Engineer: The target is a bacterial PepSY domain-containing protein: MPLRPALLATLLAIAVNGALADSALAISKEDALGIALENARVPRADARNIRIQANEEGGEPVWSVEFDTHYGDYDFSVSRGNGRILDADYEVDDEWVQRKPSRLVTSSTVREIVQGRVPGARASDIRVVREDERYEGHLFHHDIKYEFEVDARTGIITDWNADLRR

The starting minibinder is: MSEEELERAKAKLRAAAEEAAEKNDPEEFMGKLAYLGVEAGFSLFIMNEAYSRLEAELGDRLPETPEEMLAAADRLIEIVEEVYREASR

Co-folded model of the target and the binder:
């Protein structure tokens, strides 16, 4: 049964490009872990129970990166093609941010914190509302909706959600 | 964290504190310190404890000038290293 020349050439090109592209351009499991840790501001030494599995978000191949720490639980979907975070969900346990009274950060500082997690976002697009000792809010950037909670005393993000929308 | 990574993180925190102190807003400056430490690469464990110790040392007094703000940041960095080494034992 003869293979079509175009199909055979495609398979060879994919295999060769895949080996070089995957080494140079594609995101490995270790790369995806590093991207998630950096975005969450979690030192590698704090991460426990790491699981990284192939998955999809909106039809795009991702690494599903899960881990916990002594203070939170973390879930990320990182594009295997370019390292973009297409989905995220993490929480920090309240006992790690609300143990003592402290001075409150401003809403301007909260916008800076959130902006640092969403490259290219404008502060003017970040909606922030204060609710007692926390700030809550959201932004849309490109086709992702981000929702967050920030401890008002420390400026630590205690809840983060990123969800690819189209 | 290696000793080299520790020194780099301390320098990053110090530089961020210098930038924040230029705004000359003591309450906003103090409110930012824990978050600046996390941004510099220190664990949430370490920053939460270190900031709490700094607050206890300062009591109700805020630094009033950029020089005093930087002195508070330098003290925080000392405490951060102490806490880091305690947690590493």

Analyst: All structures and outcomes here are computed, so any statement about binding reflects a prediction, never a measurement.

Engineer: The first mutant combines Gly31Ala, in the binder's second helix, with Phe45Met, in its third. Gly31 only grazes the target's Val105, Arg153 and Thr154, while Phe45 rests against its Tyr71 and Trp96. How does it fare?

Analyst: It comes out far ahead in the prediction and becomes the parent sequence. Ala31 meets the target's Arg103 and Leu104, and Met45 adds His70 to the old aromatic contacts. The binder's Glu28 also gains contact with the target's Val105 and hydrogen bonds to Thr106. Alanine may steady the helix, and flexible methionine may fit better among the rings, but their contributions can't be separated.

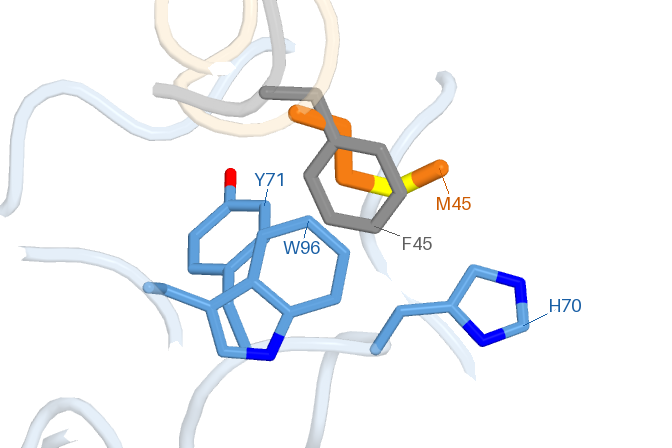
Phe45Met beside the target's His70, Tyr71 and Trp96, with the old side chain gray, the new one orange and target residues blue. Each close-up shows one of several predicted models, with close polar atoms joined by dashes; only those that persist from model to model count as bonds in the text.

Engineer: What about Ala34Leu, in the second helix? The alanine hardly reaches the target's Arg99 and Ile156.

Analyst: The prediction puts this mutant ahead, so the change is kept. Leu34 sits against Ile156, probably covering greasy surface that alanine is too short to bury.

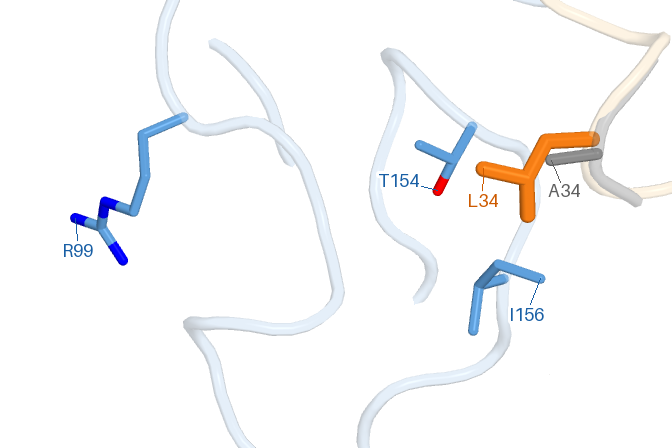
Ala34Leu with the target's Arg99, Thr154 and Ile156.

Engineer: In the same helix, Lys32 brushes the target's Val105 and Thr109. What does Lys32Tyr do?

Analyst: It comes out ahead, and the parent sequence now carries it too. Tyr32 lies against the target's Val105, Thr109 and Ile113, a largely nonpolar patch that likely suits a broad ring. The target's Arg117 also trades a salt bridge with the binder's Glu39 for a hydrogen bond with its Tyr35.

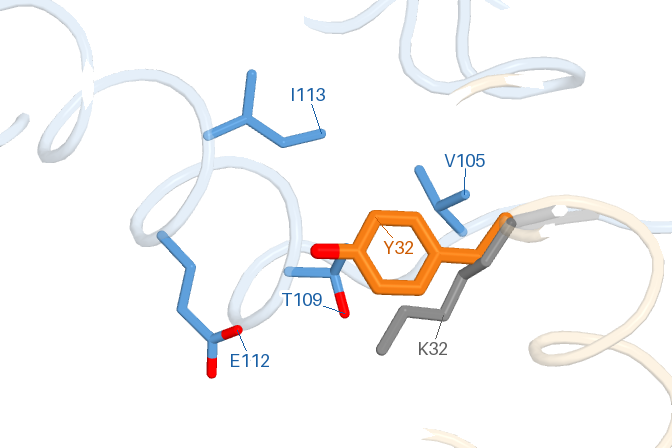
Lys32Tyr with the target's Val105, Thr109, Glu112 and Ile113.

Engineer: Asn48, in the third helix, leans on the target's Trp96 and hydrogen-bonds to its backbone. How does Asn48Met compare?

Analyst: It falls far behind the parent sequence in the prediction. Met48 makes only glancing contact with Trp96 and Arg99, and the binder's Glu55 loses its salt bridge to the target's Arg103. Methionine can't replace the amide's hydrogen bond, which is a likely cause.

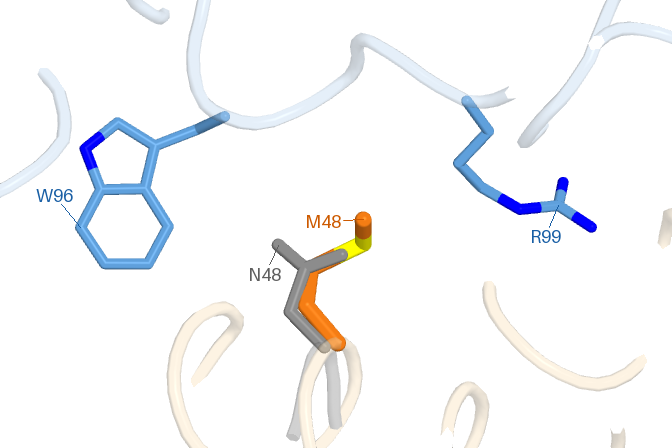
Asn48Met with the target's Trp96 and Arg99.

Engineer: Glu28, in the second helix, touches the target's Val105 and Thr106, and hydrogen-bonds to Thr109 and to the side chain and backbone of Thr106. What happens with Glu28Lys?

Analyst: This mutant lands far behind, so Glu28 stays. The hydrogen bonds vanish, and Lys28 lies against the target's Arg103, positive charge beside positive charge. The binder's Lys23 also loses its salt bridge to the target's Glu112. The threonines appear to need a hydrogen-bond acceptor, which lysine doesn't supply.

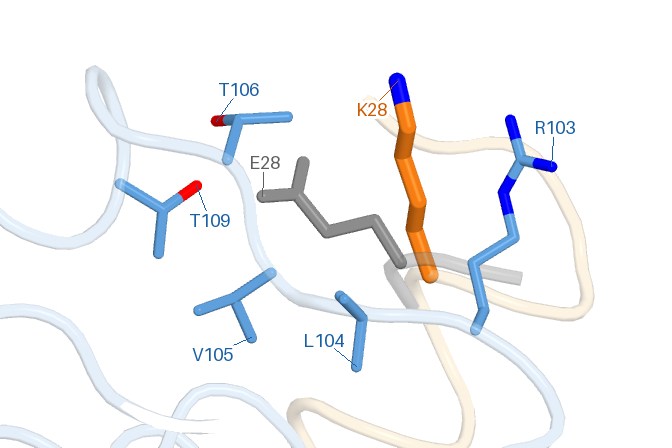
Glu28Lys with the target's Arg103, Leu104, Val105, Thr106 and Thr109.

Engineer: Farther along that helix, Glu39 rests on the target's Arg41 and forms a salt bridge with it. And Glu39Ile?

Analyst: The prediction places it far behind the parent sequence. Ile39 still touches Arg41 but offers no countercharge, suggesting that the charge pairing matters more than contact alone.

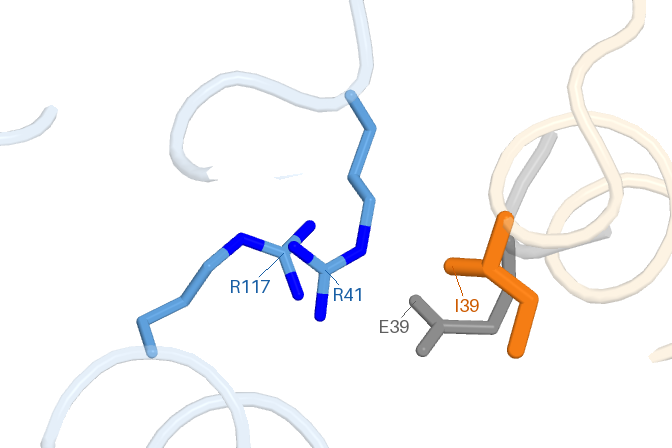
Glu39Ile with the target's Arg41 and Arg117.

Engineer: Asn48Phe puts a ring where the asparagine touches the target's Trp96 and bonds to its backbone. Where does that land?

Analyst: Far behind in the prediction, and Asn48 stays. Phe48 does lie against Trp96, but the backbone hydrogen bond is gone. As with methionine, nonpolar bulk seems a poor substitute for it.

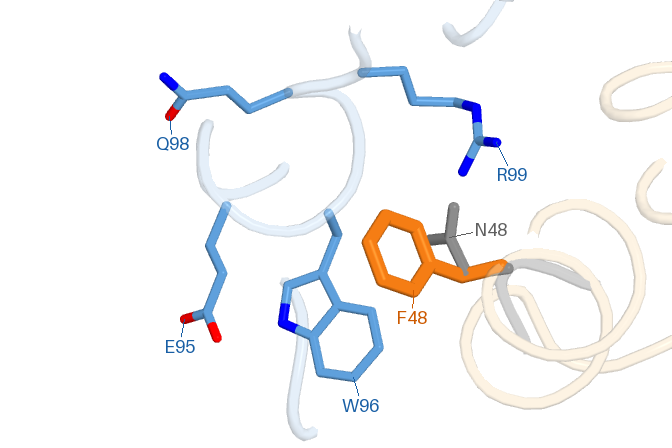
Asn48Phe with the target's Glu95, Trp96, Gln98 and Arg99.

Engineer: The binder's Leu34 sits against the target's Ile156. What does Leu34Met bring?

Analyst: It comes out about level, so the parent sequence keeps leucine. Met34 touches the target's Thr154 as well as Ile156. The binder's Tyr35 gains a backbone-to-backbone hydrogen bond with Thr154 but loses contact with Ile156. Either medium-sized hydrophobic side chain seems able to fill this spot.

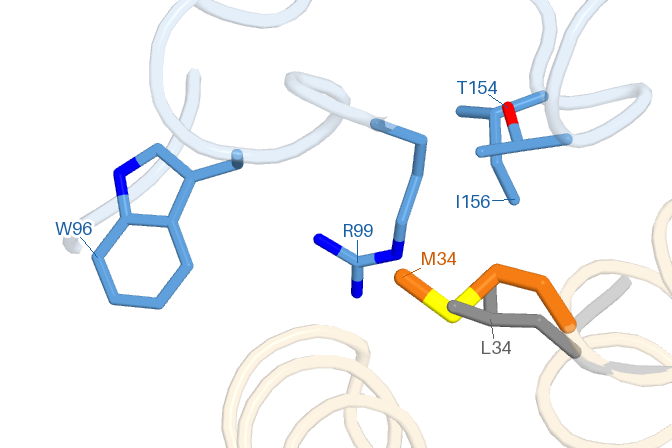
Leu34Met with the target's Trp96, Arg99, Thr154 and Ile156.

Engineer: How about Asn48Asp, which swaps the amide bonded to the target's Trp96 backbone for an acid of similar shape?

Analyst: It comes out behind, though less so than methionine or phenylalanine, and isn't kept. Asp48 stays against Trp96 and forms a salt bridge with the target's Arg99, but the backbone bond is lost, as is the contact between the binder's Leu44 and the target's Ile156. Asparagine can donate a hydrogen bond and charged aspartate cannot, so the salt bridge probably compensates only in part.

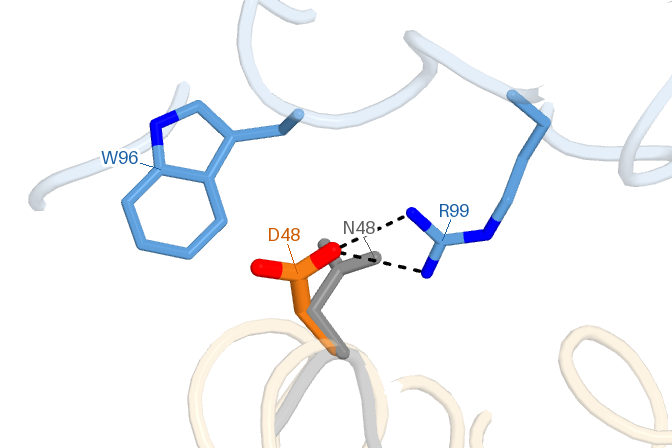
Asn48Asp with the target's Trp96 and Arg99.

Engineer: Glu28Met replaces the acid that hydrogen-bonds to the target's Thr106 and Thr109 with a neutral side chain. What is the result?

Analyst: It trails far behind the parent sequence in the prediction. Met28 merely skims the target's Arg103, Leu104 and Thr106, and the binder's Met30 and Ala31 lose contact with Arg103. Since a neutral residue also suffers, lost hydrogen bonds explain this position better than charge repulsion alone.

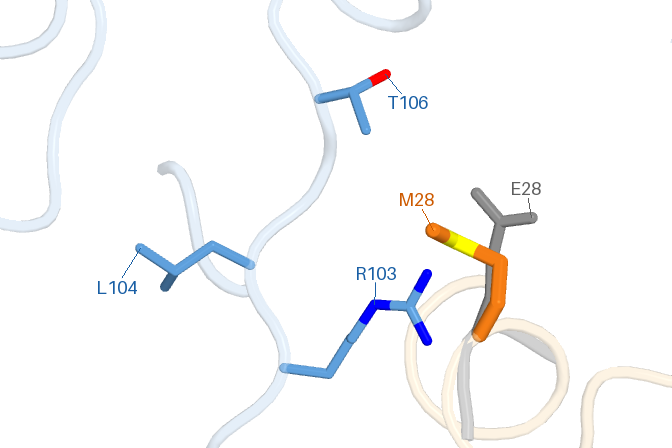
Glu28Met with the target's Arg103, Leu104 and Thr106, the old binder superimposed on the new pose.

Engineer: What about Glu39Asp, shortening the side chain that touches and pairs with the target's Arg41?

Analyst: The prediction has the two roughly even, and Glu39 remains. Asp39 no longer rests on Arg41 but keeps the salt bridge. Taken with isoleucine, that points to negative charge as the main requirement.

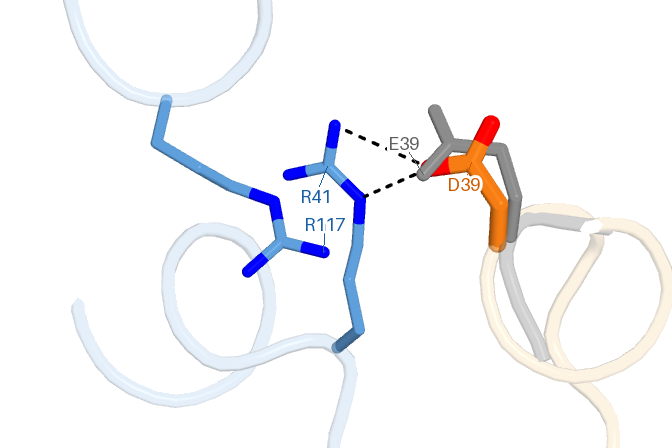
Glu39Asp with the target's Arg41 and Arg117.

Engineer: Glu28Asp makes the same shortening where the binder touches the target's Val105 and bonds to Thr106 and Thr109. How does it do?

Analyst: This one comes out behind and is dropped, though it loses less than lysine or methionine. Asp28 retains those contacts and hydrogen bonds, so they don't explain the result. Nearby, the target's Val105 loses the binder's Tyr32 and gains Ala31, perhaps because the helix shifts to let the shorter acid reach.

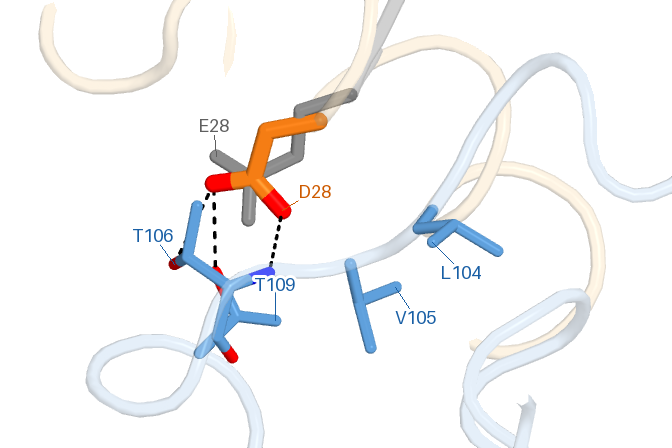
Glu28Asp with the target's Leu104, Val105, Thr106 and Thr109.

Engineer: Next door, the binder's Glu27 grazes the target's Ser102 and Arg103. What does Glu27Asp do?

Analyst: It draws about level in the prediction, leaving the parent sequence as it is. Asp27 only brushes Arg103, so neither acid seems to contribute much.

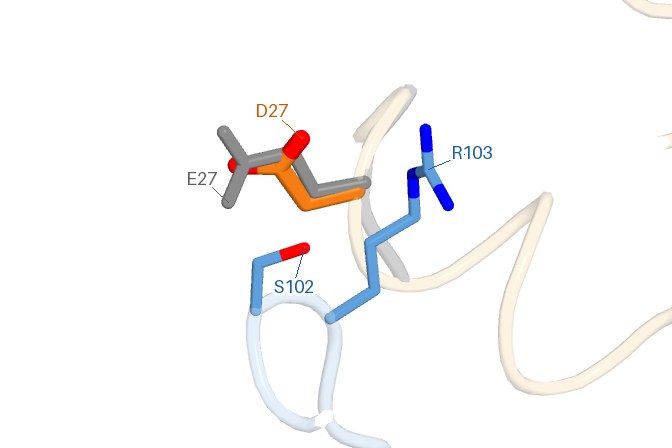
Glu27Asp with the target's Ser102 and Arg103.

Engineer: Leu62, in a binder loop, lies against the target's Arg103. And Leu62Ile?

Analyst: It comes out neither ahead nor behind, and leucine stays. Ile62 makes only faint contact with Arg103, which suggests that this contact is peripheral.

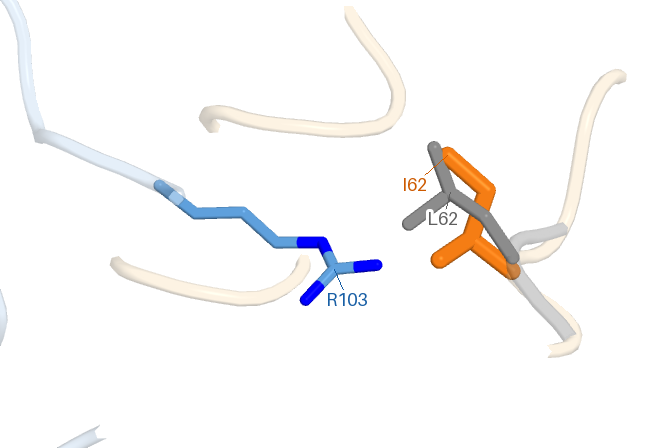
Leu62Ile with the target's Arg103.

Engineer: Tyr51, in the third helix, rests against the target's Arg99. How does Tyr51Arg compare?

Analyst: The prediction puts it far behind, so Tyr51 is retained. Arg51 still touches Arg99 but brings a like charge close to it, and the binder's Glu55 loses its salt bridge to the target's Arg103. An aromatic ring can lie favorably against an arginine, whereas another positive charge is probably repelled.

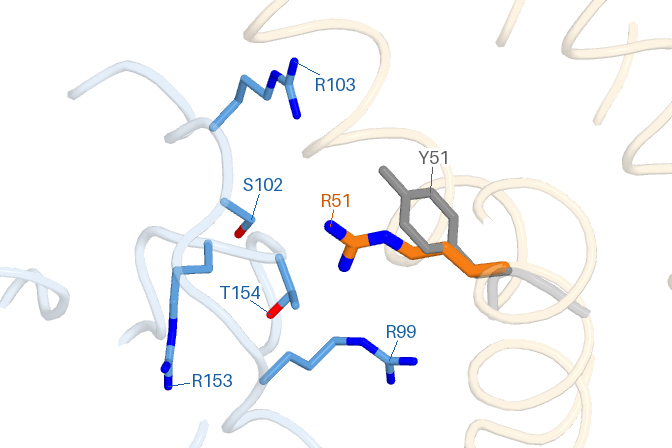
Tyr51Arg with the target's Arg99, Ser102, Arg103, Arg153 and Thr154.

Engineer: What about Ser43Trp together with Tyr51Phe? Ser43, in the loop between the second and third helices, hydrogen-bonds to the target's Asp46, and Tyr51 lies against its Arg99.

Analyst: The pair comes out far behind and isn't kept. The prediction gives no reliable placement for this binder, so its contacts can't be read. Tryptophan might crowd the loop and forfeit the serine's bond, or the tyrosine hydroxyl might matter, but neither change can be singled out.

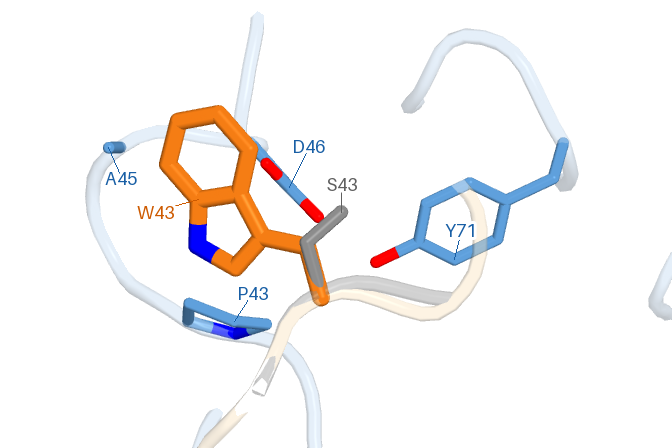
Ser43Trp with the target's Pro43, Ala45, Asp46 and Tyr71, the mutant superimposed on the parent sequence's pose.

Engineer: Which design is best overall?

Analyst: The one carrying Gly31Ala, Lys32Tyr, Ala34Leu and Phe45Met. It comes out far ahead of the start, with a confidently predicted interface. Its sequence is: MSEEELERAKAKLRAAAEEAAEKNDPEEFMAYLLYLGVEAGFSLMIMNEAYSRLEAELGDRLPETPEEMLAAADRLIEIVEEVYREASR

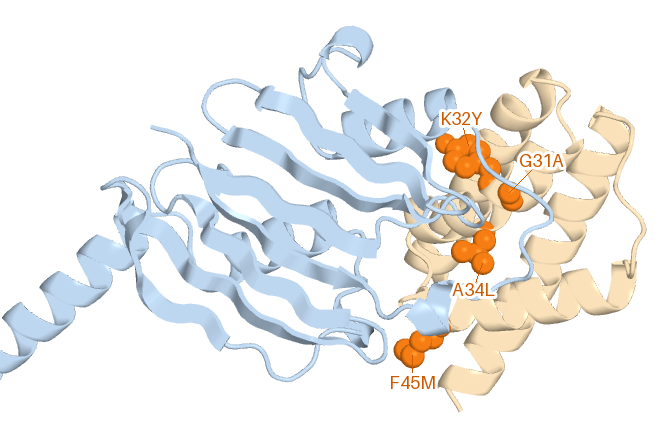
The whole final complex, with the target pale blue, the binder pale orange and the side chains that differ from the start as orange spheres.

Engineer: So what does this target want from a binder?

Analyst: The predictions favor nonpolar contact along the binder's second helix: tyrosine at 32 over the target's Val105, Thr109 and Ile113, and leucine or methionine at 34 against Ile156. Ala31 and Met45 are favored as a pair, with the methionine among the target's His70, Tyr71 and Trp96. The binder's Tyr35, Val38 and Leu44 also cover Ile156, though no mutant tests them.

They also favor specific polar partners. Binder position 28 does best with glutamate for the target's Thr106 and Thr109, position 48 with asparagine for the Trp96 backbone, and position 39 with either acid for Arg41. Tyrosine at 51 suits the target's Arg99, while 27 and 62 tolerate the conservative changes tried.

The things to avoid, by these predictions, are nonpolar replacements at 28, 39 and 48, aspartate at 28 or 48, Trp43 combined with Phe51, and positive charge at 28 or 51, where the target presents arginines of its own.